Scientist: The target is the Cro/CI family transcriptional regulator from Enterobacterales: MRKTTVIKHFRGTVATATALNVSKSTVSLWGDVIPWKYALLIAAATAGSVPFNWKDYPELTPVFKPQQRTSKRG

The starting antibody Fv, with heavy (HC) and light (LC) chains each numbered sequentially, is: VH: EVQLVQSGAEVKKPGASVKVSCKASGYSFKLRFFHWVRQAPGQGLEWIGYIVPLGSLKTYRRKFQGRVTMTADTSTSTVYMELSSLRSEDTAVYYCARDDMGSPVGERIEYWGQGTLVTVSS VL: DVQVTQSPSSLSASVGDRVTITCRSSQSLLYYDDNYGLSWYLHKPGKAPQLLIYEASKRASGVPDRFSGSGSGTDFTLTISSLQPEDFATYYCQQDYGTLPTFGQGTKVEIK

The predicted pose of the binder on its target:
């Protein structure tokens, strides 16, 4: 899940921070691909409008048995 | 000021179930990861699993899969852990803990409940 | 599962001593760009665990400057520069690389 996608969805860094009830600095410190835990929360909070994609998080593959597809179709 | 207050100590017989509560105060109950961690006498800390109240998202450690159930009640800001088919080795202090989500990677488990002693004896 | 192993299992020290505890992971804990999924906790009997260090080297809120974390890859160190009376406790490292946290076996720091 890309930071730019999230910031566009919520219409800004402050609005994103408010939606997750975290500090603005927490959102500002995100890299281009946001942490997987925030991606999971955002996918749940947007009812999948911003989807979680396992391909963005290859570090999670060794723990989860990979599926043939990385996300549930909408 | 986030605080986690757990239910009181419990004494159970082998084969029974126990349900431990963890009432959260402060902000963002639905949007946080709540972890359960235990410590058996003379042992280290052992992670059991987490729940996110929003959407009831859960992951359990494999050894507890099938015996543990985590639930959340948003109206009371309370998370629960139920452990079934209790054995003597399940005797431990059980902690709930909340991830602060301030880390850009991994976990930042900063807020802990006081612990709940569960004793399993014949 | 990623395993973490602490050394030593216990140590005796006096107030004012420098204490060093090591944590070794069965695999690299590197996420990206020098971000490591390793935390350190302090735990006293009858009390809740307390987060000291997250991301290998970052102090949690309210943690005194005498606590520092370092290391990379598979090898990590917690250092207490000048041990205080309240620092006698058991210390745990914890990894969260990938998903499923695991704790080290603990290092008990006892008063000499």

Colleague: All structures and outcomes here are model predictions, untested by experiment.

Scientist: What do HC Met101→Asp and Gly102→Lys do in CDR-H3?

Colleague: They are predicted to be severely damaging. Met101 packs against target Lys37, Tyr38 and Leu41, while Gly102 grazes Thr26. The mutant cannot be placed reliably. Lost hydrophobic packing may be responsible, but either change could contribute.

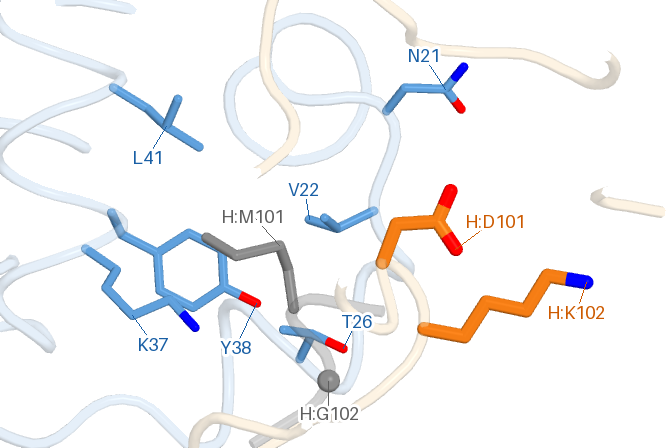
HC Met101→Asp and Gly102→Lys are overlaid on the earlier pose near target Thr26, Lys37, Tyr38 and Leu41, with old side chains gray, new ones orange and target residues blue. Throughout, dashed lines are the polar contacts of just the one model drawn; the text goes by what most predictions agree on, which may be fewer bonds.

Scientist: And HC Gly102→Thr alone?

Colleague: It is predicted to be tolerated. Threonine, like glycine, only brushes target Thr26, so the starting design remains our template.

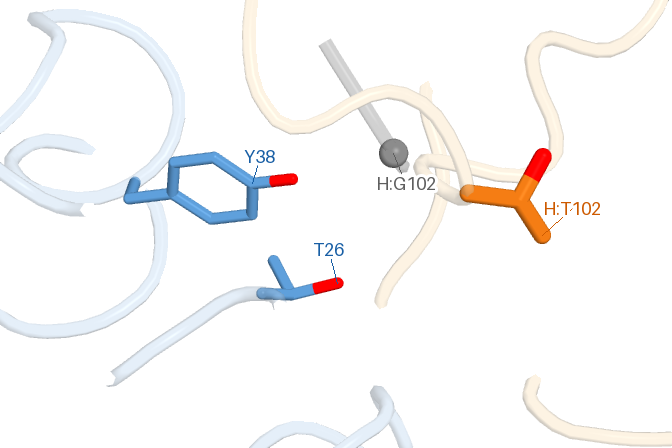
HC Gly102→Thr is shown with target Thr26 and Tyr38.

Scientist: How about HC Met101→Glu with LC Thr99→Leu, in CDR-L3?

Colleague: The predicted effect is negative. Thr99 lightly touches target Trp36, Leu60 and Phe64, whereas Met101 packs closely, making its loss the likelier cause. No dependable pose emerges to check that.

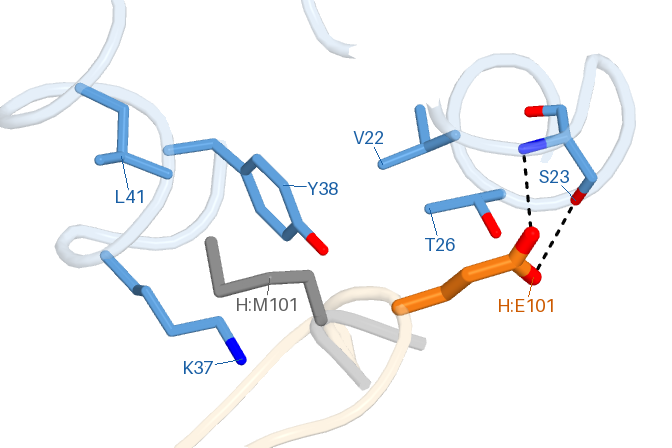
HC Met101→Glu appears beside target Lys37, Tyr38 and Leu41.

Scientist: What about HC Phe33→Lys, in CDR-H1?

Colleague: The calculation strongly disfavors it. The ring nestles against target Trp36, Lys37, Leu40 and Leu41. Lysine's placement is uncertain, but its charge probably suits neither this largely hydrophobic patch nor Lys37.

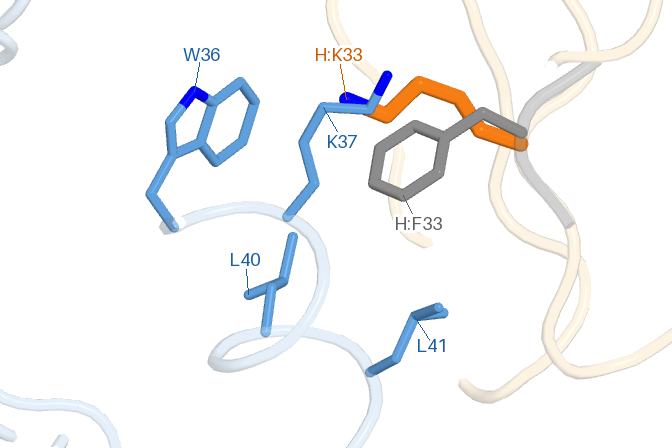
HC Phe33→Lys is overlaid on the earlier pose among target Trp36, Lys37, Leu40 and Leu41.

Scientist: And HC Leu31→His with LC Gly98→Ser?

Colleague: The predicted effect is neutral. Leucine's packing against target Leu20 gives way to glancing contacts, while serine, like glycine, skims Trp36 and Leu60. LC Tyr97 gains a backbone hydrogen bond to target Trp36, perhaps offsetting HC Val52's lost packing against target Leu41.

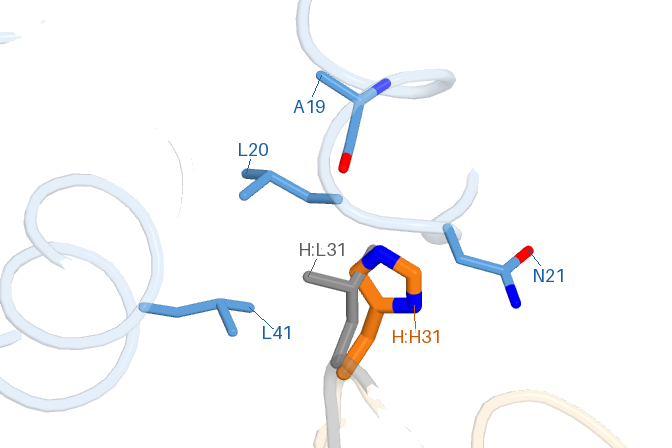
HC Leu31→His is shown with target Ala19, Leu20, Asn21 and Leu41.

Scientist: What if HC Met101→Glu comes with LC Thr99→His?

Colleague: That is computed to be unfavorable. The mutant has no trustworthy pose, so what replaces methionine's packing and threonine's light contacts is unclear.

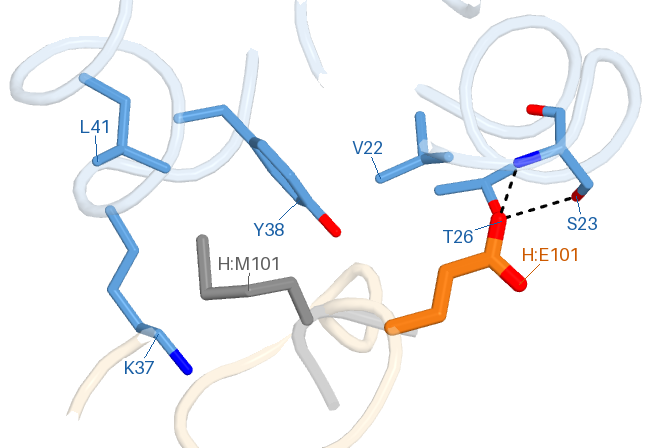
HC Met101→Glu appears near target Val22, Lys37, Tyr38 and Leu41.

Scientist: And HC Met101→Glu by itself?

Colleague: It is disfavored too, again without a reliable pose, so the penalty needs neither LC change. A carboxylate presumably substitutes poorly for methionine against target Tyr38 and Leu41, even with Lys37 nearby.

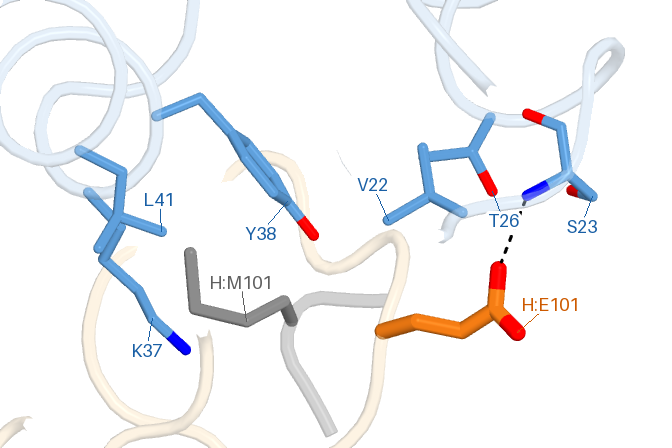
HC Met101→Glu is drawn with target Thr26, Lys37, Tyr38 and Leu41.

Scientist: What does HC Glu107→Asp do, further along CDR-H3?

Colleague: It is predicted to be tolerated. Packing against target Lys37 becomes a salt bridge with it, an apparently even trade, and the template stays.

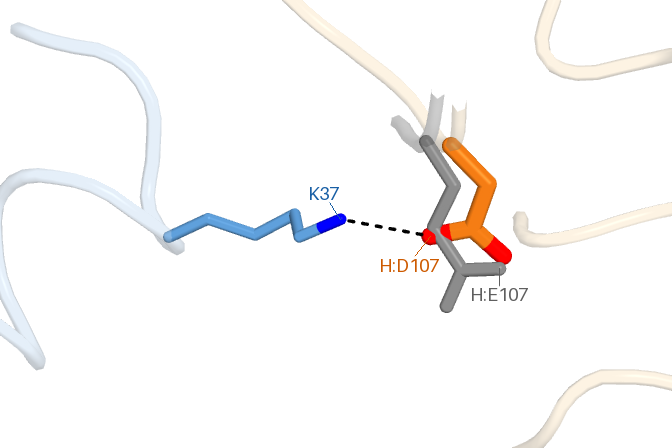
HC Glu107→Asp is shown beside target Lys37.

Scientist: How about HC Leu57→Tyr, in CDR-H2?

Colleague: The modelled interface improves, and this becomes the template. Leucine rests against target Leu40; tyrosine also reaches Ala44 and Gln68, so its larger ring probably helps by covering more surface. HC Tyr50 and Thr59 gain packing against target Phe64, although HC Leu31 loses its packing against target Leu20.

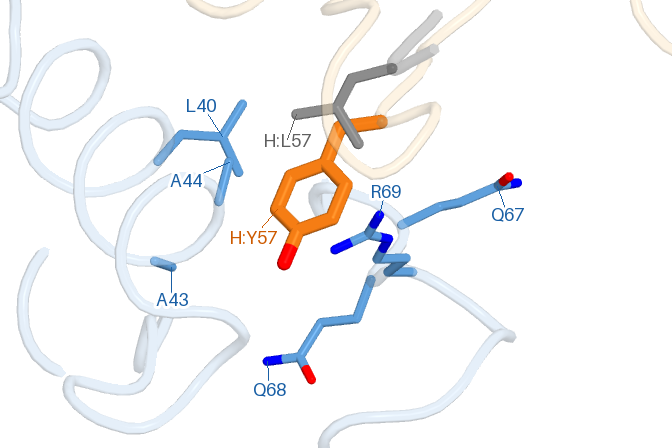
HC Leu57→Tyr appears with target Leu40, Ala44 and Gln68.

Scientist: And HC Arg32→Gln with HC Leu54→Asn?

Colleague: The predicted effect is strongly negative. Arg32 hydrogen-bonds to the backbone of target Leu20 and Asn21, and Leu54 lies against target Ala44. The mutant's placement is unresolved. Glutamine may be too short, or asparagine too polar; the pair cannot tell us which.

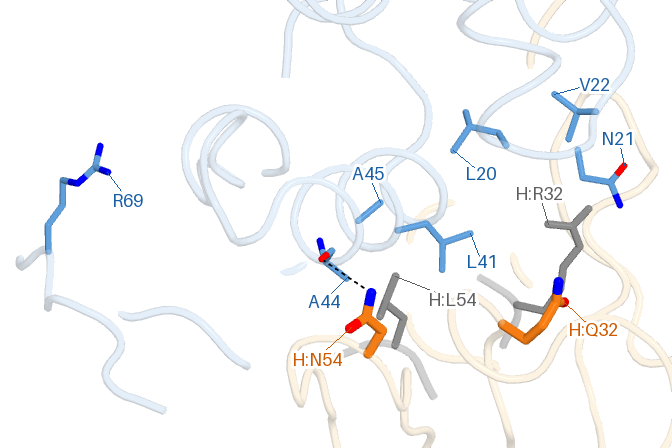
HC Arg32→Gln and Leu54→Asn are shown with target Leu20, Asn21 and Ala44.

Scientist: What about HC Tyr27→Ile with LC Thr99→Ala?

Colleague: The calculation favors them, and both join the template. Isoleucine gives up most of tyrosine's contact with target Asn21. Alanine packs against target Trp36, whereas threonine only grazes Glu59 and Leu60. HC Leu31 gains packing with target Leu41, and LC Tyr97 with target Glu59, while HC Tyr50 loses target Phe64. Smaller alanine may let its loop settle closer, but neither change is isolated.

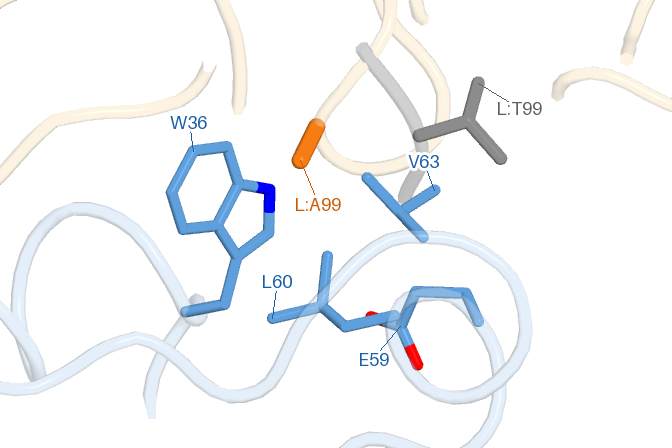
LC Thr99→Ala appears among target Trp36, Glu59, Leu60 and Val63.

Scientist: And HC Arg32→Tyr with HC Tyr57→Val?

Colleague: They are computed to be highly unfavorable. In the template, Arg32 bonds to the target backbone, while Tyr57 spans target Leu40, Ala44 and Pro66 through Gln68, hydrogen-bonding to Gln68. No convincing pose results. Valine probably lacks that reach, and tyrosine may not reproduce arginine's bonds.

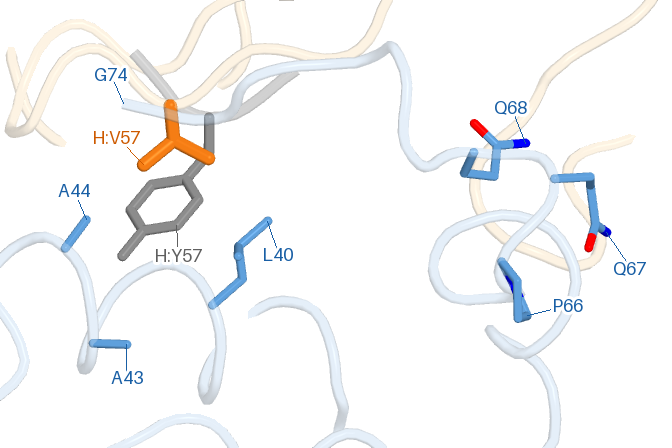
HC Tyr57→Val is drawn with target Leu40, Ala44, Pro66, Gln67 and Gln68.

Scientist: What does HC Leu31→Ser do in CDR-H1?

Colleague: The modelled interface deteriorates sharply. Serine trades leucine's packing against target Leu41, Ala44 and Ala45 for a hydrogen bond to Leu20's backbone. HC Val52 also stops packing against target Leu41, and HC Gly106 loses its backbone bond to target Lys37. Since histidine is tolerated in an earlier pair, bulk may be what matters.

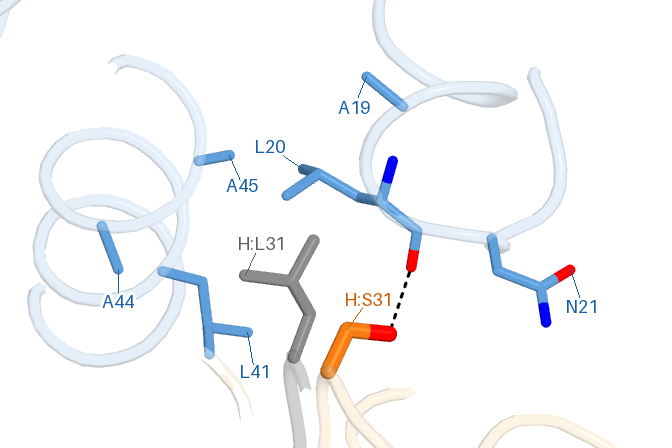
HC Leu31→Ser appears with target Leu20, Leu41, Ala44 and Ala45.

Scientist: How about HC Gly102→Asp with LC Tyr32→Arg, in CDR-L1?

Colleague: The pair is predicted to be advantageous and enters the template. Where glycine makes no consistent contact, aspartate packs against target Val22 and Ser23 and hydrogen-bonds to Ser23, its backbone and Thr26. Arginine exchanges tyrosine's contact with target Pro35 for a salt bridge to Glu59, a bond to Asp56's backbone and packing against Tyr57. LC Tyr31 and HC Thr59 also gain contacts. A carboxylate suits hydroxyl donors and arginine suits an acidic patch, so both may contribute.

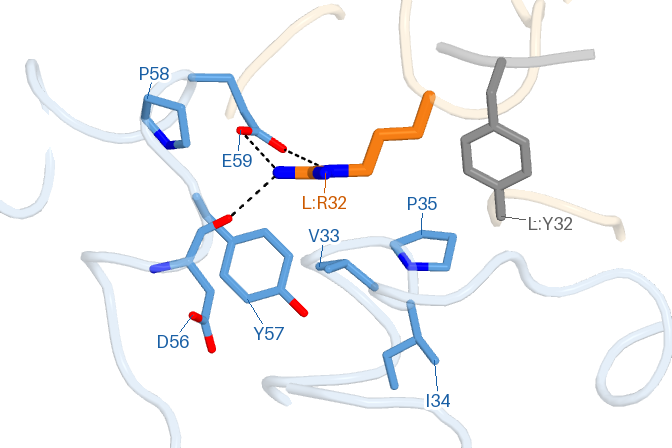
LC Tyr32→Arg is shown with target Pro35, Asp56, Tyr57 and Glu59.

Scientist: And HC Tyr50→Leu with HC Pro104→Val?

Colleague: The calculation disfavors them. Leucine loses tyrosine's packing against target Trp36, while valine packs against target Leu29, which proline only brushes. HC Leu31 and Val52 both lose their packing with target Leu41, so the losses plausibly outweigh the gains.

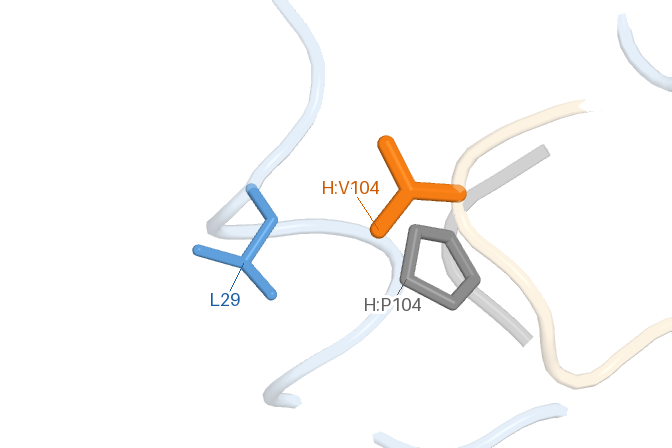
HC Pro104→Val appears beside target Leu29.

Scientist: What about HC Met101→Trp with LC Ala99→Ile?

Colleague: They are predicted to be very damaging. Tryptophan keeps target Leu41 but shifts toward Leu20, Asn21 and Val22, giving up Lys37 and Tyr38. Isoleucine keeps target Trp36 and exchanges Val63 for Leu60, Phe64 and Pro66. LC Tyr31 loses its hydrogen bond to target Glu59. Extra bulk at either site may disturb the fit.

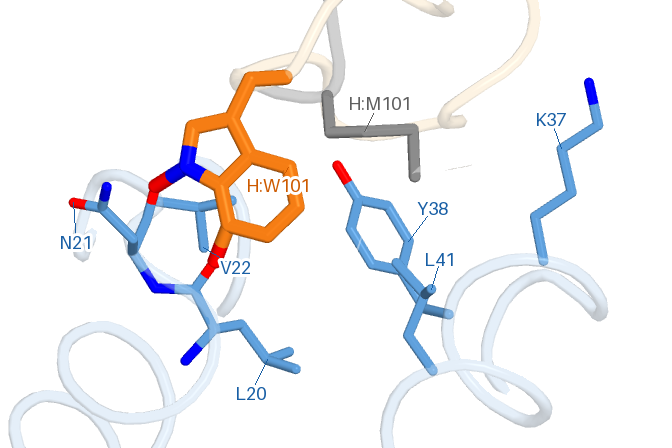
HC Met101→Trp is drawn with target Leu20, Asn21, Val22, Lys37, Tyr38 and Leu41.

Scientist: Which design comes out best?

Colleague: The template carrying HC Tyr27→Ile, Leu57→Tyr and Gly102→Asp, plus LC Tyr32→Arg and Thr99→Ala, is computed to be far more favorable than the start: VH: EVQLVQSGAEVKKPGASVKVSCKASGISFKLRFFHWVRQAPGQGLEWIGYIVPLGSYKTYRRKFQGRVTMTADTSTSTVYMELSSLRSEDTAVYYCARDDMDSPVGERIEYWGQGTLVTVSS VL: DVQVTQSPSSLSASVGDRVTITCRSSQSLLYRDDNYGLSWYLHKPGKAPQLLIYEASKRASGVPDRFSGSGSGTDFTLTISSLQPEDFATYYCQQDYGALPTFGQGTKVEIK

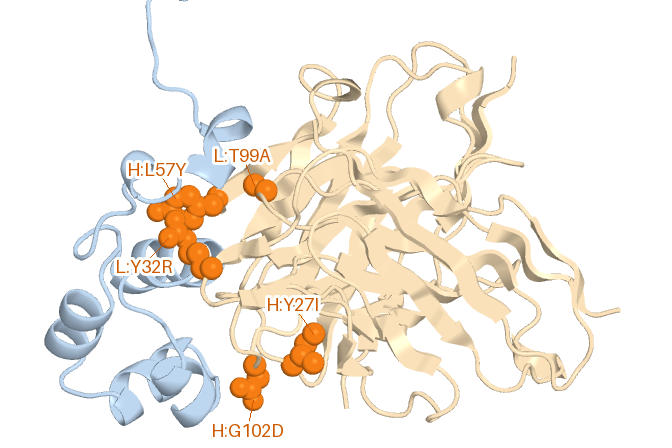
The whole final complex shows the target in pale blue, the binder in pale orange and side chains differing from the start as orange spheres.

Scientist: So what does this target want from a binder?

Colleague: The predictions favor hydrophobic and aromatic cover for the target's helical surface from Trp36 to Ala45: HC Phe33, flexible Met101, bulky Leu31 and far-reaching Tyr57. Around that, on evidence from paired changes, they favor HC Arg32 bonding to the backbone of target Leu20 and Asn21, HC Asp102 facing target Ser23 and Thr26, LC Arg32 beside target Glu59, and small LC Ala99 against target Trp36. They disfavor lysine at HC 33, acids at HC 101 and serine at HC 31, and possibly oversized side chains at HC 101 or LC 99, even when those make new contacts.